Interviewer: The target is a 23S rRNA-like protein from Sorangium cellulosum, or possibly one domain of it: MSNTDRPLLDHENLDAYRVAIEFLALSVQLLEEIPKERRELRLQLERAAMSLPLNIAEGAGKPSPADRARYHGIARGSAMECATLLDVSRIMGVVQSKDVEQGKRLLSRLAAMLTRMCR

The starting binder is an antibody Fv, numbered sequentially along each chain: VH: EVQLVESGPALVKPTQTLTLTCSFSGFSLSTEVLGISWIRQPPGKALEWLALILLSEYINYITYSSSLKTRLTISKDTSKSQVVLTMTNMDPVDTATYYCARRPISLEYLVILFDLWGRGTLVTVSS VL: QPVLTQPPSASGTPGQRVTISCSGSSSYMGRVSISWYQQVPGTAPKLLIYGNNKRPSGVPDRFSGSKSATSASLAISGLQSEDEADYYCAAGPGEFSLKAVFGGGTKLTVL

The predicted pose of the binder on its target:
Amino acid sequence: MSNTDRPLLDHENLDAYRVAIEFLALSVQLLEEIPKERRELRLQLERAAMSLPLNIAEGAGKPSPADRARYHGIARGSAMECATLLDVSRIMGVVQSKDVEQGKRLLSRLAAMLTRMCR
Amino acid sequence: EVQLVESGPALVKPTQTLTLTCSFSGFSLSTEVLGISWIRQPPGKALEWLALILLSEYINYITYSSSLKTRLTISKDTSKSQVVLTMTNMDPVDTATYYCARRPISLEYLVILFDLWGRGTLVTVSS
Amino acid sequence: QPVLTQPPSASGTPGQRVTISCSGSSSYMGRVSISWYQQVPGTAPKLLIYGNNKRPSGVPDRFSGSKSATSASLAISGLQSEDEADYYCAAGPGEFSLKAVFGGGTKLTVL
Repeated sequence: MSNTDRPLLDHENLDAYRVAIEFLALSVQLLEEIPKERRELRLQLERAAMSLPLNIAEGAGKPSPADRARYHGIARGSAMECATLLDVSRIMGVVQSKDVEQGKRLLSRLAAMLTRMCR
Repeated sequence: EVQLVESGPALVKPTQTLTLTCSFSGFSLSTEVLGISWIRQPPGKALEWLALILLSEYINYITYSSSLKTRLTISKDTSKSQVVLTMTNMDPVDTATYYCARRPISLEYLVILFDLWGRGTLVTVSS
Repeated sequence: QPVLTQPPSASGTPGQRVTISCSGSSSYMGRVSISWYQQVPGTAPKLLIYGNNKRPSGVPDRFSGSKSATSASLAISGLQSEDEADYYCAAGPGEFSLKAVFGGGTKLTVL
């Protein structure tokens, strides 16, 4: 009754949100490397990376566990999309492998957190 | 007590390099703060954003005002709870009060830019 | 870089309602959330409004914010002499970036 009816920031949501923002920051740096001619790649990476913190925050504001889990699932799907876009960027030769590996480590941590939060 | 405190020289000569330190305390780096920004305000004029550094343990993310990027360097030492701004080739037009400010962690997306400000330090650039 | 435009001054008498505008292009304003800062002369800015219309703890409810397609407004009802200050709007850059932009500021005089 008391805490279940209010949007609450908890430790898990804040941790996932921080990792999502860190990946967003890395993505800003990567977009400086990706040629502007790769417009579709750049737009897809922007959209997917932005979706991570937005859906984590939206889920944290929901009162029901089912609604929270749904938004965390959407964020997890976006994390997988980001990982794919990093692999595509490496295959196209527009980013360095070290940056892809750094990004994928962040996304792996995020996906693990989101998987636990969907339960 | 949650605080940000700016320190540095009150007077700098033209062409010298300015170094300012933001010392912060009273909040958790892992749960309450995303990063630290610097903002300046020339006397009687508007606020101007200068730089942001994230206090992440995992990445070094830094961004600067586009017009001042070549003159600015920001760094952190989280073990000392400090962020340092360096600005090269100072000119009288850079006379301003310099503030550091906290960008908090917020689940209301990225809507809160700065929720806590230091009191500022006046830097005068004069020959 | 996007621009937030504010009138340089505003005034009112105690008890009145005053509004301060913050304008930008419709494309930029549609992408950003507006924050408002109060700066009493000789002091640091203080957050008044975030997310267009939300008040942090400790800000009186006589301060309110709103936003339209091309403009944001800070409204102060029941104007008091202590409200005499400079007021700044601020936002992110409206692009994929963590930078920030301030308006030019409005000096509010309480007559």

How does it sit?

Designer: It lies against a helical surface. Heavy-chain CDR-H1 holds target R18 through backbone hydrogen bonds, CDR-H2 meets E22 and R109, and CDR-H3 covers Y17, I21 and L24. Light-chain F96 rests among target L24, V28, E46 and M50. All structures and binding effects here come from prediction, not laboratory measurement.

Interviewer: The first mutant combines heavy-chain Y58A and L107R. Y58 packs against and hydrogen-bonds to target R109, while L107 touches N13, L14 and Y17. What happens?

Designer: Predicted affinity holds about level, so the start remains the running best. A58 gives up target R109, while R107 forms a salt bridge with target D10. The new charge pair may offset the lost packing.

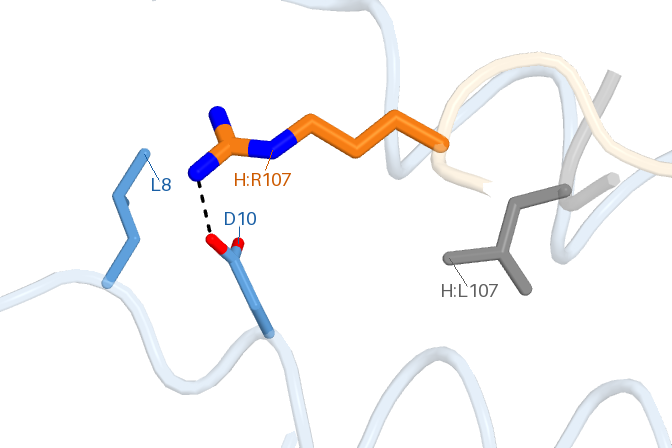
Heavy-chain L107R near target L8 and D10, with the old side chain gray, the new one orange and target residues blue. In every panel, a dashed line is a polar contact in that particular model; the text counts only contacts that most of the models share.

Interviewer: What about heavy-chain S56A and I59Y? Both original residues contact target E22, the serine with a hydrogen bond.

Designer: A large predicted gain makes this the running best. The pose shifts, and Y59 reaches target A25, L26 and Q102 and hydrogen-bonds to Q29. A56 still touches target E22, which now bonds to the backbone of heavy-chain residues 57 to 59. That closer fit probably helps, though neither edit can take sole credit.

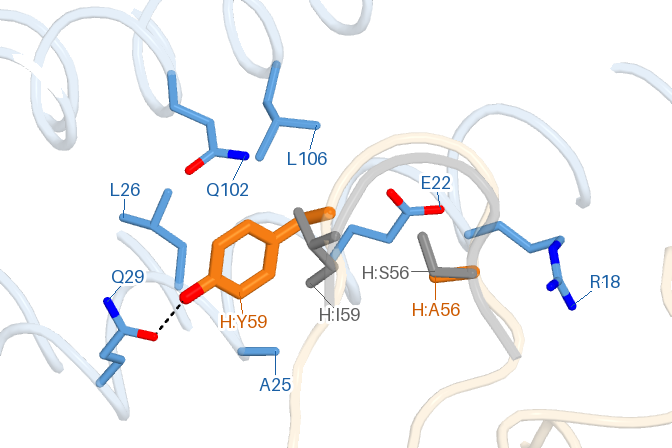
Heavy-chain S56A and I59Y with target E22, A25, L26, Q29 and Q102.

Interviewer: Heavy-chain L34 now only grazes target I21. How does L34I fare?

Designer: It is superior by the score and is carried forward. I34 makes no lasting target contact, but heavy-chain I105 gains packing on target I21, and heavy-chain Y61 on target Q29. Branching nearer the backbone may reposition neighbouring loops.

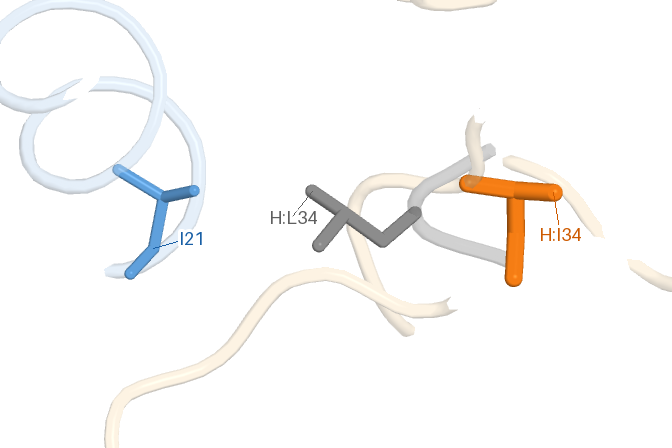
Heavy-chain L34I beside target I21.

Interviewer: And heavy-chain I105F, replacing the isoleucine that lies against target I21?

Designer: It underperforms the running best in silico. The ring covers target I21, L24 and A25, but light-chain L98 loses its contact with target A25. The extra bulk may crowd a neighbour.

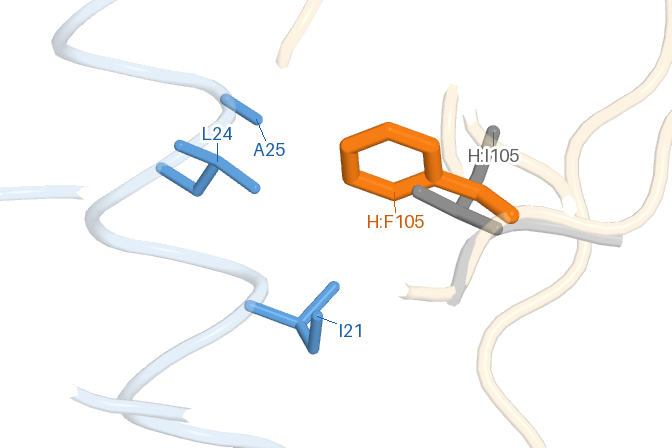
Heavy-chain I105F with target I21, L24 and A25.

Interviewer: Heavy-chain L29 has only a glancing contact with target R18. What does L29Y do?

Designer: Predicted affinity falls. The tyrosine finds no stable contact with the target, so the interface offers little explanation.

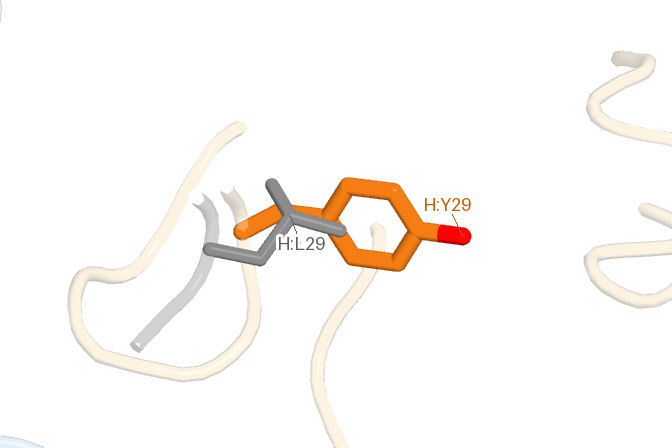
Heavy-chain L29Y, with no target residue close enough to draw.

Interviewer: Suppose heavy-chain I105F, at the target I21 contact, comes with light-chain M29I, whose methionine has no regular target partner.

Designer: That mutant is inferior by the score. F105 again spans target I21, L24 and A25, while light-chain I29 stays off the target. Heavy-chain Y59 and light-chain L98 both lose target A25, so the suspected crowding seems to persist.

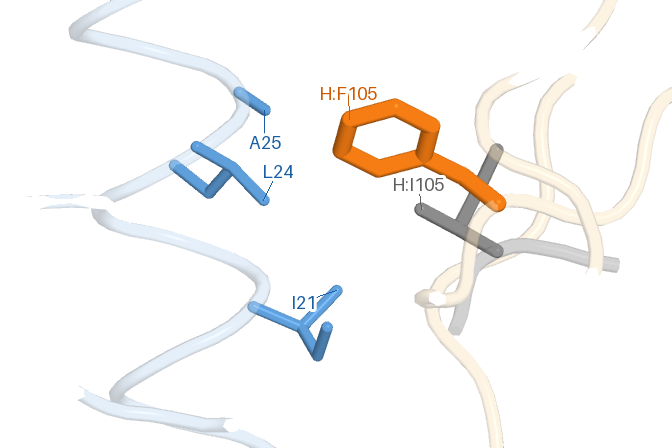
Heavy-chain I105F against target I21, L24 and A25.

Interviewer: Now take heavy-chain Y59F and Y61R. Y59 touches target A25, L26, Q102 and L106 and bonds to E22 and Q29. Y61 covers target A25, V28 and Q29 and bonds to E32.

Designer: The predicted loss is large. F59 keeps only target Q102, and R61 only target Q29. Removing the hydroxyl at 59 may unseat the loop, or the long, charged arginine may suit the nonpolar patch poorly. The pairing leaves that open.

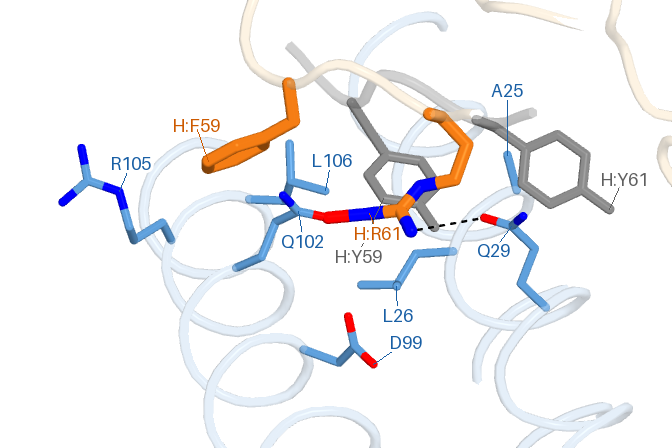
Heavy-chain Y59F and Y61R near target A25, L26, Q29, Q102 and L106.

Interviewer: What of light-chain F96L and S97N? F96 sits against target L24, L31, E46 and M50, and S97 just brushes V28.

Designer: Predicted affinity drops sharply. L96 touches target V28 and E46 but misses L24, L31 and M50, and N97 adds only marginal contact. Leucine probably fills this greasy hollow less well, though the asparagine could share the blame.

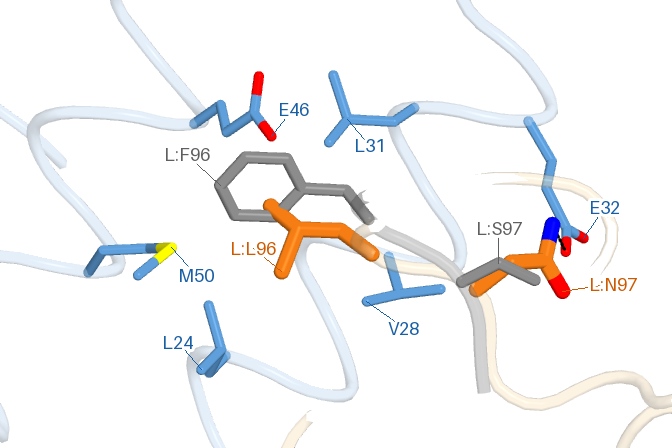
Light-chain F96L and S97N with target L24, V28, L31, E32, E46 and M50.

Interviewer: Heavy-chain Y59S and Y61T replace the same two tyrosines, which stretch across target E22, A25, Q29 and their neighbours. The result?

Designer: It roughly ties in silico, and the running best stands. S59 bonds to target E22 and touches L106, T61 rests on target Q29, and the heavy-chain I62 backbone gains a bond to Q29. Polar contacts may compensate for the rings, which appear dispensable here.

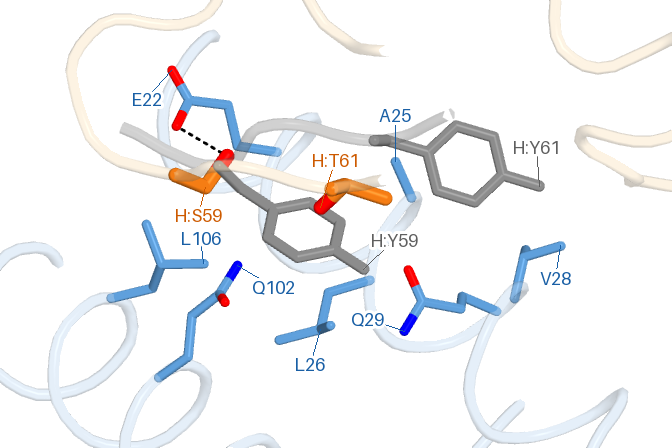
Heavy-chain Y59S and Y61T near target E22, Q29 and L106.

Interviewer: Consider heavy-chain T31L and Y58D. T31 skims target L14 and R18. Y58 lies against target V19, E22, L106 and R109, bonding to E22 and R109.

Designer: This mutant is far inferior by the score. D58 forms a salt bridge with target R109 but also sits near the negatively charged E22. The pose moves, the loop's backbone bonds to E22 disappear, and L31 makes only faint contacts. Since alanine at 58 is tolerated in an earlier pair, repulsion seems likelier than ring loss alone, although T31L may contribute.

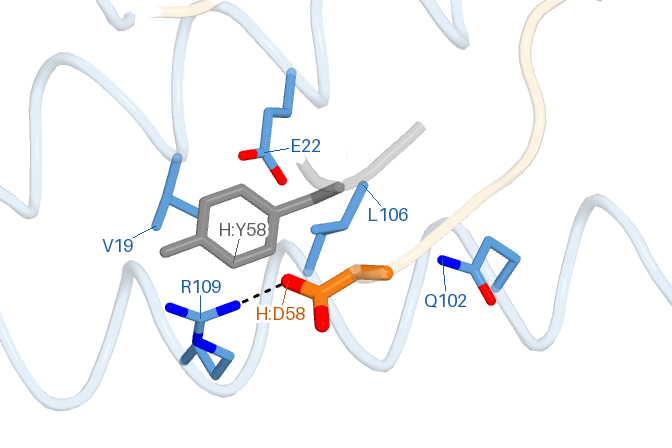
Heavy-chain Y58D with target V19, E22, Q102, L106 and R109.

Interviewer: How about heavy-chain I105F with I112V? I105 contacts target I21, and I112 has no consistent target contact.

Designer: The pair outperforms the running best in silico and replaces it. F105 covers target I21, L24 and A25, while V112 stays off the target. In a shifted pose, heavy-chain T31 meets target Y17, and heavy-chain Y59 bonds to target R105. I105F alone is a predicted loss, so the smaller valine may give the loop room to seat the ring. I112V has no separate mutant to show its effect alone.

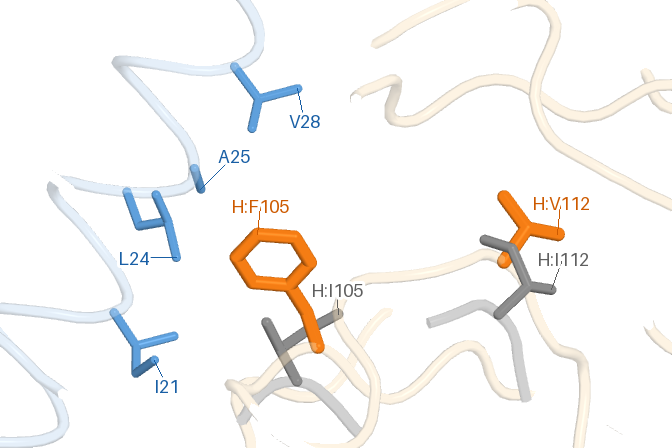
Heavy-chain I105F and I112V with target I21, L24, A25 and V28.

Interviewer: Neither heavy-chain Y109 nor light-chain R55 holds the target steadily at this point. What follows from Y109G and R55K?

Designer: A predicted loss. Neither replacement engages the target, but the pose changes and those recent contacts with target Y17 and R105 vanish. Glycine may loosen CDR-H3, though the contacts cannot establish the cause.

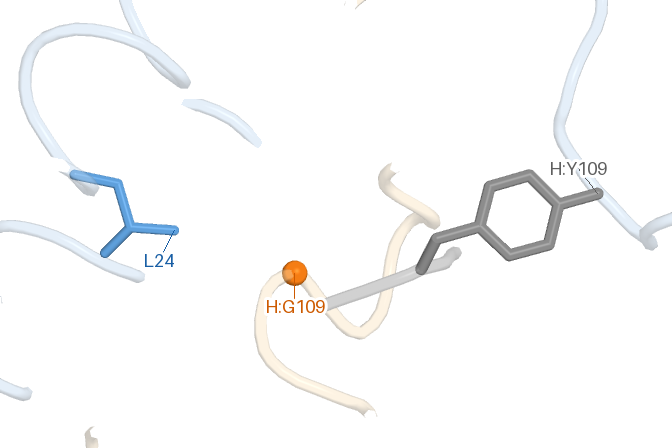
Heavy-chain Y109G near target L24.

Interviewer: And heavy-chain L54V with light-chain S97G? L54 lightly touches target A25, and S97 hydrogen-bonds to target E32.

Designer: It underperforms by a wide margin in silico. The prediction yields no reliable pose, so new contacts cannot be described. Glycine has no hydroxyl to offer target E32, and valine might weaken support for CDR-H2, but both explanations are guesses.

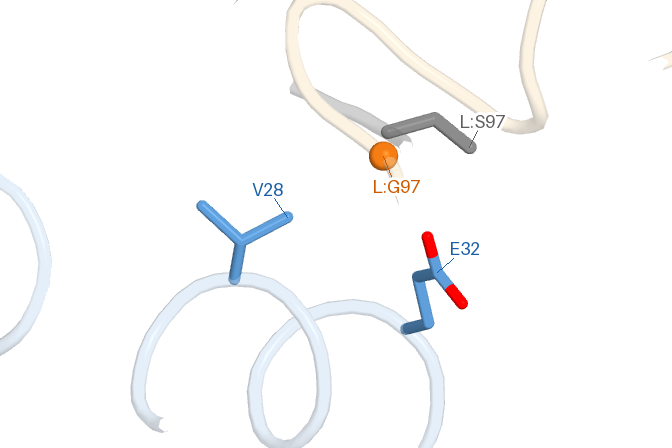
Light-chain S97G with target V28 and E32.

Interviewer: What do heavy-chain A56R and light-chain F96Y bring? A56 rests on target E22, and F96 on target V28, E46 and M50.

Designer: Predicted affinity falls steeply. R56 forms a salt bridge with target E22 but approaches the positive R18, and backbone bonds to both are lost. Y96 hydrogen-bonds to target E46 yet leaves V28 and M50. Either new polar contact may cost more than it supplies.

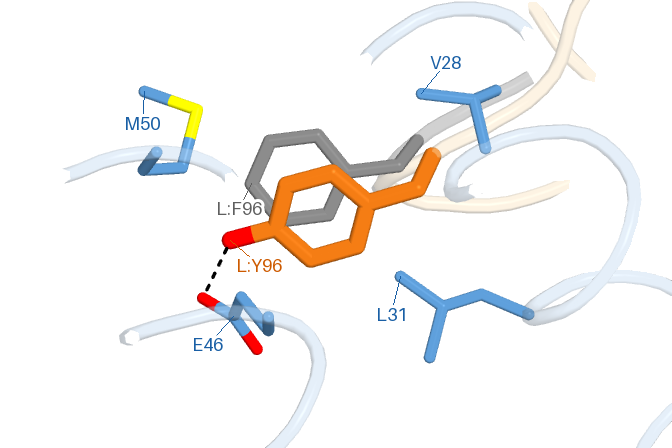
Light-chain F96Y with target V28, L31, E46 and M50.

Interviewer: Which design is best overall?

Designer: The one carrying heavy-chain L34I, S56A, I59Y, I105F and I112V. It is far superior to the start by the score, with a confidently predicted interface. Its sequence is: VH: EVQLVESGPALVKPTQTLTLTCSFSGFSLSTEVIGISWIRQPPGKALEWLALILLAEYYNYITYSSSLKTRLTISKDTSKSQVVLTMTNMDPVDTATYYCARRPFSLEYLVVLFDLWGRGTLVTVSS VL: QPVLTQPPSASGTPGQRVTISCSGSSSYMGRVSISWYQQVPGTAPKLLIYGNNKRPSGVPDRFSGSKSATSASLAISGLQSEDEADYYCAAGPGEFSLKAVFGGGTKLTVL

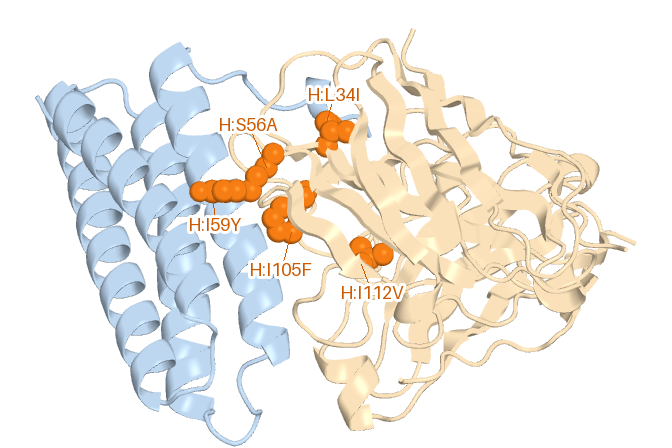
The whole final complex, with the target pale blue, the binder pale orange and side chains that differ from the start as orange spheres.

Interviewer: So what does this target want from a binder?

Designer: The predictions favor backbone hydrogen bonds to target R18 and E22, supplied by CDR-H1 and CDR-H2, with a small residue at heavy-chain 56. Tyrosines at heavy-chain 58, 59 and 61 cover target A25, L26, Q29, L106 and R109, although serine at 59 with threonine at 61 does about as well.

They also favor nonpolar side chains over target I21, L24, V28 and M50: phenylalanine at light-chain 96, and at heavy-chain 105 when valine occupies 112. Isoleucine is preferred to leucine at heavy-chain 34, and serine at light-chain 97 supplies a bond to target E32.

Paired edits blur the blame, but the predictions caution against an acid near target E22, arginine near target R18, and glycine at heavy-chain 109 or light-chain 97. A new salt bridge or broader contact is not enough if it displaces the surrounding interface.